The target is a DUF3224 domain-containing protein from Eurotiales, possibly a single domain of it: MALDGLNASVTSSYQMIYLPAGPDFEKDGSAVFVFTDLVESEDFEGRKGSFMTQGTGKFDATTYRVEGTFEIVPRSGKGDLGELFKEGGNGSFSSDGSNPSQVNYRFVLP

The starting nanobody, numbered sequentially: QVQLQESGGGLVQAGGSLRLSCAASGSIFSNSAMGWYRQAPGKQREFVAISDGGDTYNAGSVKGRFTISRDNAKNTVYLQMNSLEPEDTAVYYCNVLQPPLAYWGQGTQVTVSA

Backbone model:
Amino acid sequence: MALDGLNASVTSSYQMIYLPAGPDFEKDGSAVFVFTDLVESEDFEGRKGSFMTQGTGKFDATTYRVEGTFEIVPRSGKGDLGELFKEGGNGSFSSDGSNPSQVNYRFVLP
Amino acid sequence: QVQLQESGGGLVQAGGSLRLSCAASGSIFSNSAMGWYRQAPGKQREFVAISDGGDTYNAGSVKGRFTISRDNAKNTVYLQMNSLEPEDTAVYYCNVLQPPLAYWGQGTQVTVSA
Repeated sequence: MALDGLNASVTSSYQMIYLPAGPDFEKDGSAVFVFTDLVESEDFEGRKGSFMTQGTGKFDATTYRVEGTFEIVPRSGKGDLGELFKEGGNGSFSSDGSNPSQVNYRFVLP
Repeated sequence: QVQLQESGGGLVQAGGSLRLSCAASGSIFSNSAMGWYRQAPGKQREFVAISDGGDTYNAGSVKGRFTISRDNAKNTVYLQMNSLEPEDTAVYYCNVLQPPLAYWGQGTQVTVSA
């Protein structure tokens, strides 16, 4: 089931690589990254709790968007939300780089 | 949620200097990237500089002339702009990249006269 949107807080651990890669290249503001996120919510479509994701993403300096794909880490969470994702899943996110409150998440359960 | 406010723009003669500031309010990570972009009339917004984890990166067009610096205690990033040229005329935007979000300020106008 794909769940659009996210009313949650995200605590991220990520590594950024600014592009073009390498210390001698002139950077253009774009980046790629790997991440592990803790997602916590008091009301994620009526559910409370947490789960973790891990994946990769990018920031596109021409569109100013942040996009990524991830796996939901099985048994990583708490509460009703942790139970929802206890067997994992997959997902993606995308943002409008001009509006920081607009991040669209999609979740796919196994 | 992060809110960004730029300051320090204005009118300056070619060869002059300006220092831009951007204060972030709200909760930002100490490892977030803070930086500067600019947009001249009729052009797309382009990268100027970024500060991440003590490292800095500059666009080639401003290398040697602009210096980004950061005061994490104040959640503030600065852009020291030296040897300004008319081609540097633009609205300068502060940016915080804190995946999955990219935050932007409202911009501050820099105008460099010949």

All structures and binding changes here were computed, not measured at the bench.

## Candidate 1

Predicted binding deteriorated sharply after P100L and Y103T. In the binder's CDR3, Pro100 had rested against the target's Phe93, Val103 and Tyr105, while Tyr103 made no steady contact. The variant could not be placed reliably; losing proline's rigid ring may have unsettled the loop.

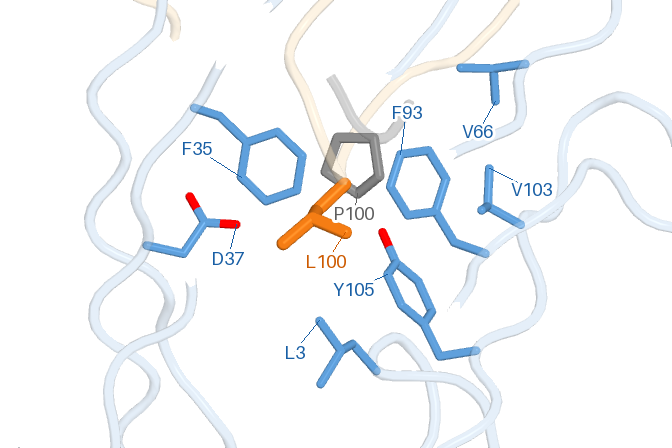
P100L near target Phe93, Val103 and Tyr105, with the old side chain gray, the new one orange and target residues blue. Here and below, any dashes link polar atoms that lie close in one sampled model; the text follows the consensus of the predictions, so the two can differ.

## Candidate 2

Y57R and A59L, in CDR2, made the binder less potent in the model. Its Tyr57 had lain against target Tyr18 and Lys27. Arginine kept only the lysine, bringing two positive charges together, probably unfavorably. Leu59 made no steady contact.

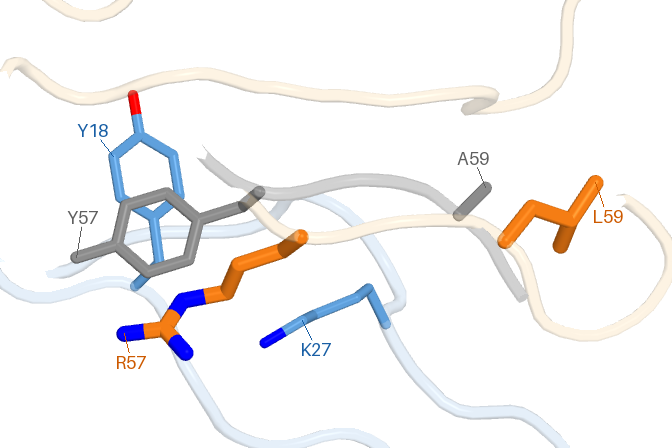
Y57R and A59L with target Tyr18 and Lys27.

## Candidate 3

The model suggested that P99E with P100R severely hindered recognition. The binder's Pro99 had nestled against target Tyr14, Met16 and Phe33. No dependable complex emerged, plausibly because both prolines faced a largely nonpolar surface ill suited to charges.

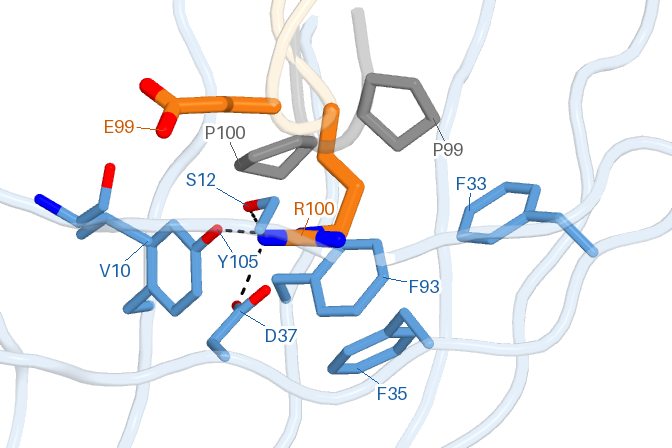
P99E and P100R near target Phe33, Asp37 and Phe93.

## Candidate 4

With I50V and A102V, the predicted hold on the target tightened. The binder's Val50 kept isoleucine's contact with target Tyr18. In CDR3, where alanine had only grazed the surface, Val102 packed against target Phe59 and made a backbone hydrogen bond to Ser101. The added nonpolar bulk may have helped, though neither substitution was tested alone. This became the best design so far.

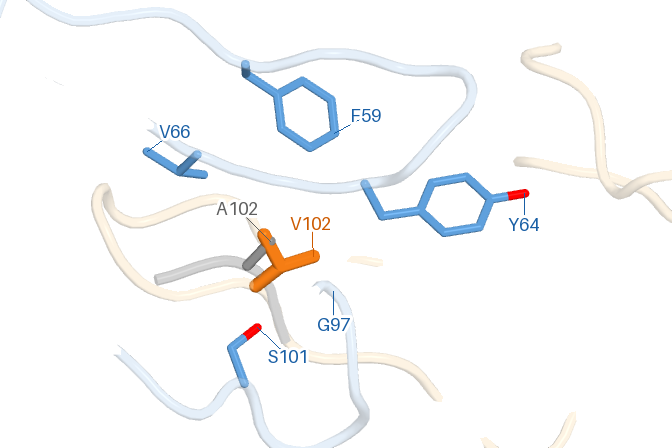
A102V with target Phe59, Tyr64, Val66 and Ser101.

## Candidate 5

Computed binding fell steeply after S32Y and P100W. The binder's Tyr32, in CDR1, gained a backbone hydrogen bond to target Tyr14. Trp100 kept target Phe93 and Val103, lost Val66, and reached Phe33, Phe35 and Asp37, hydrogen-bonding to the last. These added contacts did not explain the decline.

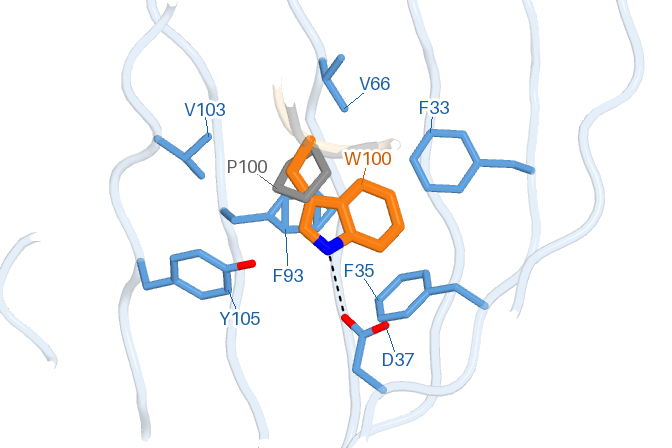
P100W among target Phe33, Phe35, Asp37 and Phe93.

## Candidate 6

L97M and P99D were predicted to leave the binder far less potent. Its Leu97, in CDR3, had contacted target Met16 and Phe59. The variant found no convincing position. Methionine preserved the nonpolar character, so I suspected the aspartate facing aromatic rings.

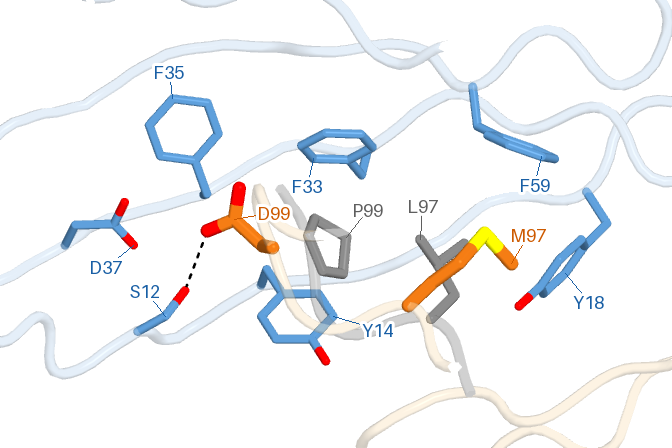
L97M and P99D near target Tyr14, Phe33 and Phe59.

## Candidate 7

The model indicated that Y57A with P99T hindered recognition. The binder's Ala57 lost target Tyr18, and Thr99 kept Phe33 but gave up Tyr14 and Met16. New hydrogen bonds from CDR1 to target Tyr14 apparently did not make up for the lost packing.

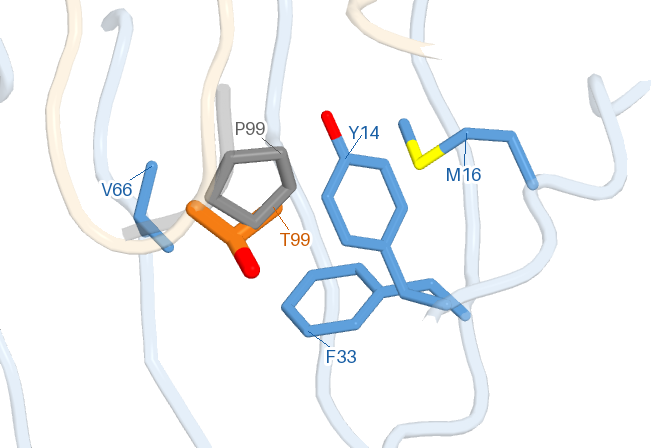
P99T with target Tyr14, Met16 and Phe33.

## Candidate 8

With V50P, D52N and Y57N, the modelled grip loosened greatly. All three CDR2 positions had touched target Tyr18, the binder's Asp52 through a hydrogen bond, and none now made steady contact. Releasing that ring was the likely cost.

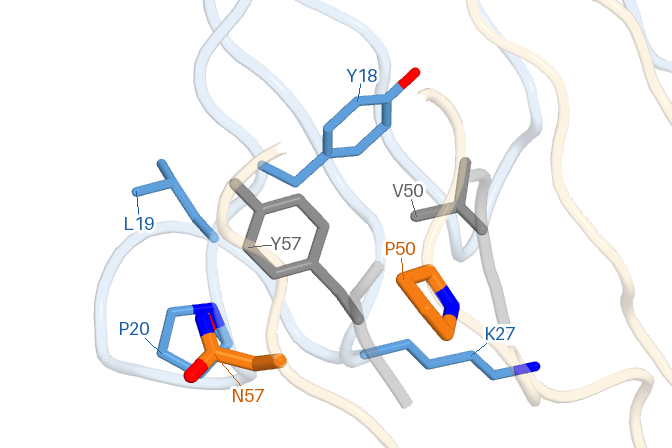
V50P and Y57N near target Tyr18 and Lys27.

## Candidate 9

Predicted binding was much poorer after Y57R, P100S and Y103F, and the complex was too uncertain to read contacts from. The binder's Tyr103 had only brushed the target. Likelier causes were arginine returning beside target Lys27 and a small, polar serine facing Val66, Phe93 and Val103.

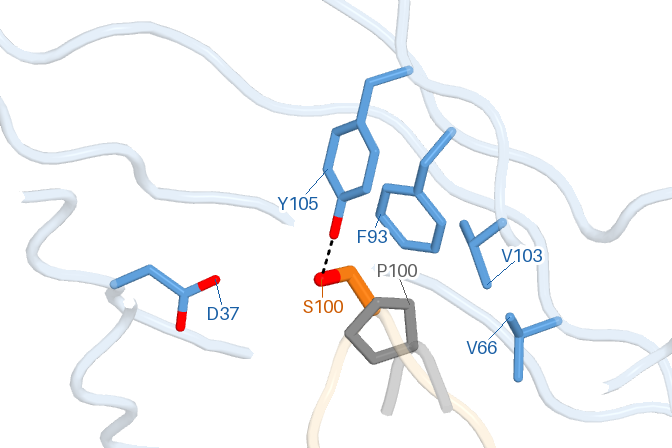
P100S near target Val66, Phe93 and Val103.

## Candidate 10

F29L and S32A left the binder about equally potent in the model. Its Phe29 had leaned on target Tyr14, whereas leucine only skimmed it, as did both serine and alanine at position 32. An aromatic residue at 29 seemed dispensable. Neither substitution was kept.

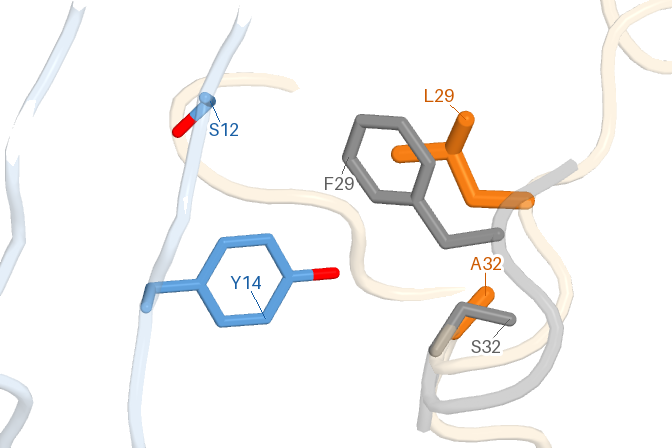
F29L and S32A with target Ser12 and Tyr14.

## Candidate 11

The model suggested that L97Y with L101P strongly impaired recognition. The binder's Tyr97 retained target Met16 and Phe59, and Pro101 settled against Val103. However, framework Tyr37 lost target Tyr64, and framework Trp104 lost Asn99. A bulkier, stiffer CDR3 may have disturbed the neighboring contacts.

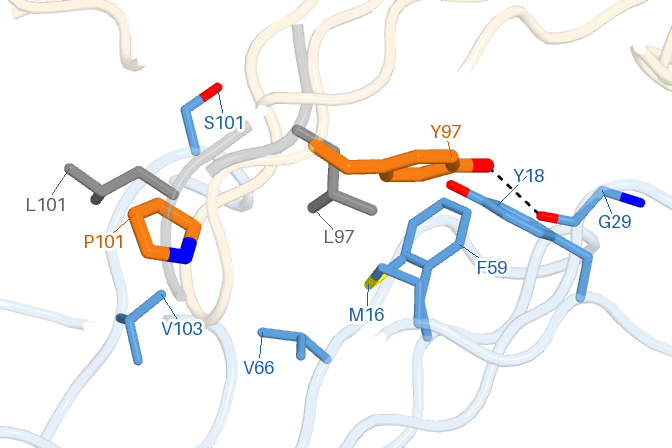
L97Y and L101P with target Met16, Phe59 and Val103.

## Candidate 12

With N31Y and V50L, the predicted hold was essentially unchanged. The binder's Tyr31 packed against target Tyr14, which asparagine had scarcely reached, and Leu50 maintained the contact with Tyr18. Framework Tyr37 lost target Tyr64, perhaps offsetting any gain. Candidate 4 remained the best design so far.

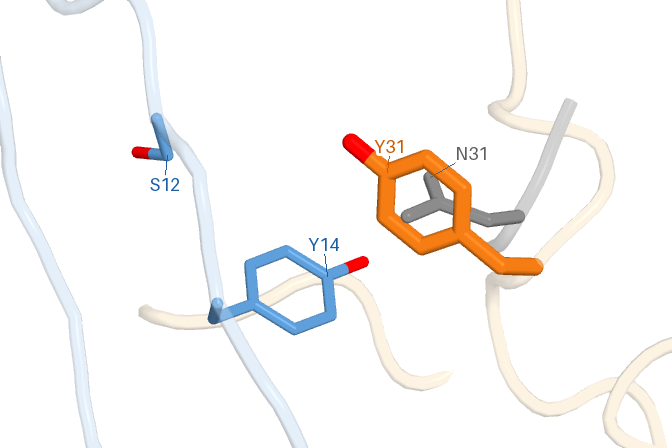
N31Y with target Ser12 and Tyr14.

## Candidate 13

Computed binding deteriorated markedly after N58E and P99W, leaving no trustworthy pose. The binder's Asn58, in CDR2, had been peripheral, just reaching target Lys27. Tryptophan may have been too large for proline's place against target Tyr14, Met16 and Phe33.

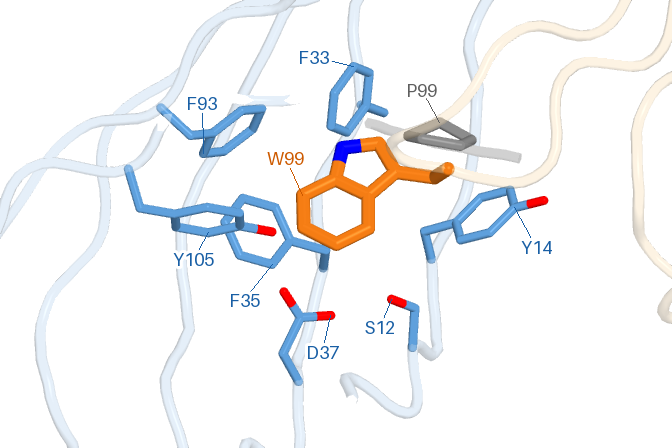
P99W near target Tyr14, Phe33 and Phe35.

## Candidate 14

F29L, A33G and Y57V were predicted to make the binder more potent. Its Leu29 stayed against target Tyr14, while Gly33 and Val57 made only glancing contacts near Tyr18. Elsewhere, binder Leu97 gained target Tyr18, and binder Asn31 and Gln44 hydrogen-bonded to the backbones of target Tyr14 and Thr62, respectively. Smaller side chains may have allowed closer seating, though no substitution could be credited alone. This became the best design so far.

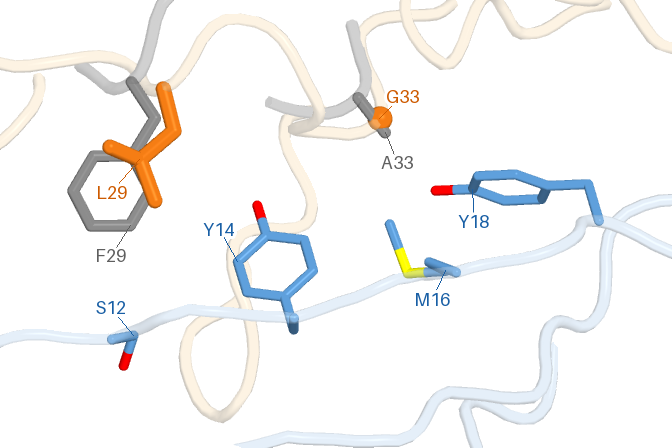
F29L and A33G with target Tyr14, Met16 and Tyr18.

## Candidate 15

According to the model, L29M, P99V and P100T badly hindered recognition. The binder's Met29 still touched target Tyr14. Val99 lost target Met16 and Phe33 while gaining Met1, and Thr100 kept Phe93 and Val103. Even these similarly sized replacements seemed unable to stand in for the prolines, hinting that backbone shape mattered.

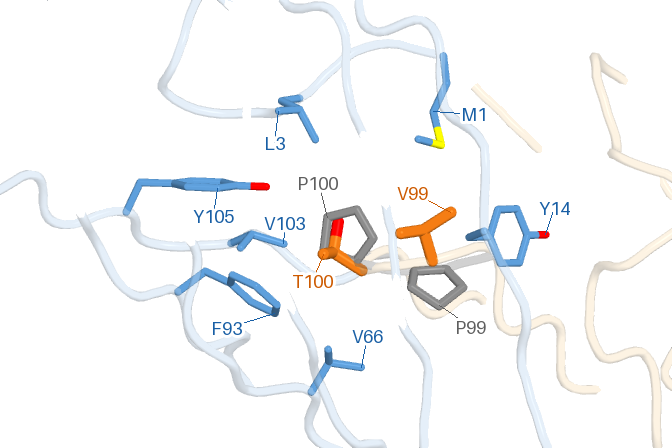
P99V and P100T with target Met1, Tyr14, Phe93 and Val103.

## Candidate 16

With N31E and P100H, the predicted hold loosened greatly. The binder's Glu31 lost asparagine's hydrogen bond to the target Tyr14 backbone. His100 left target Met1 and Val103 for Phe35 and Asp37. As with tryptophan, a hydrogen bond to Asp37 apparently could not compensate.

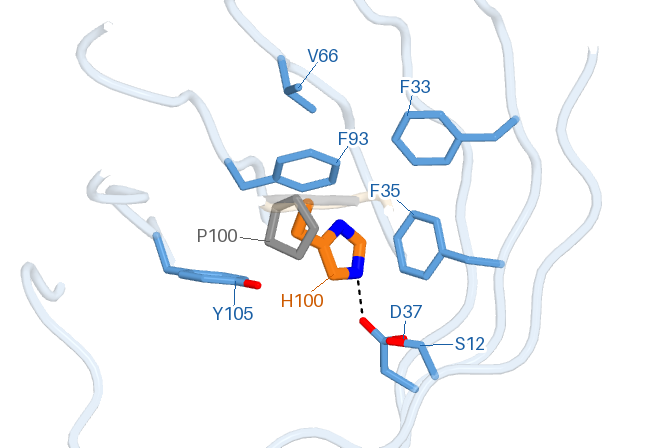
P100H with target Phe35, Asp37 and Phe93.

## Candidate 17

Modelled binding weakened after N31V and P99R. The binder's Val31 could not hydrogen-bond to target Tyr14 as asparagine had. Arg99 lost target Met16 but kept Tyr14 and Phe33, hydrogen-bonded to Ser12 and formed a salt bridge with Asp37. That pairing may explain why the loss was milder than with acidic residues here.

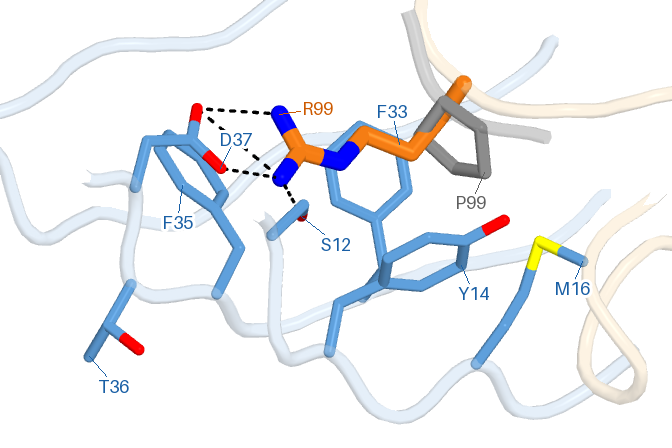
P99R with target Ser12, Tyr14, Phe33 and Asp37.

## What the predictions favored

Candidate 14 was the best overall, carrying F29L, A33G, I50V, Y57V and A102V, with a confidently modelled interface and far better predicted binding than the start.

Its sequence: QVQLQESGGGLVQAGGSLRLSCAASGSILSNSGMGWYRQAPGKQREFVAVSDGGDTVNAGSVKGRFTISRDNAKNTVYLQMNSLEPEDTAVYYCNVLQPPLVYWGQGTQVTVSA

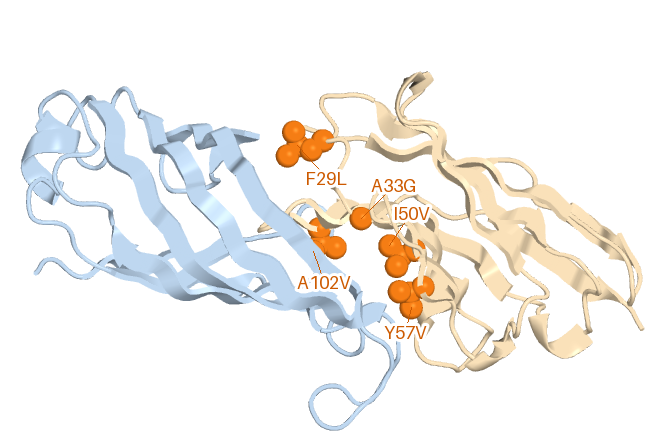
The final complex, with the target pale blue, the binder pale orange and substituted side chains as orange spheres.

The predictions favored compact, nonpolar CDR3 residues against the target's hydrophobic strands: binder Pro99 on Tyr14, Met16 and Phe33, Pro100 on Phe93 and Val103, Leu97 on Met16, Tyr18 and Phe59, and Val102 on Phe59. Every candidate that replaced either proline fared worse, although each also carried other substitutions.

Around that core, the model favored an aliphatic residue at binder position 50, alongside Asp52, against target Tyr18, and Asn31 bonding to the target Tyr14 backbone. Smaller residues suited binder positions 29, 33 and 57 in combination. Framework Tyr37, Arg45 and Trp104 held target Tyr64.

The things to avoid, by these predictions, were charge or bulk in place of the prolines, arginine beside target Lys27, and wholesale loss of the CDR2 contacts with target Tyr18.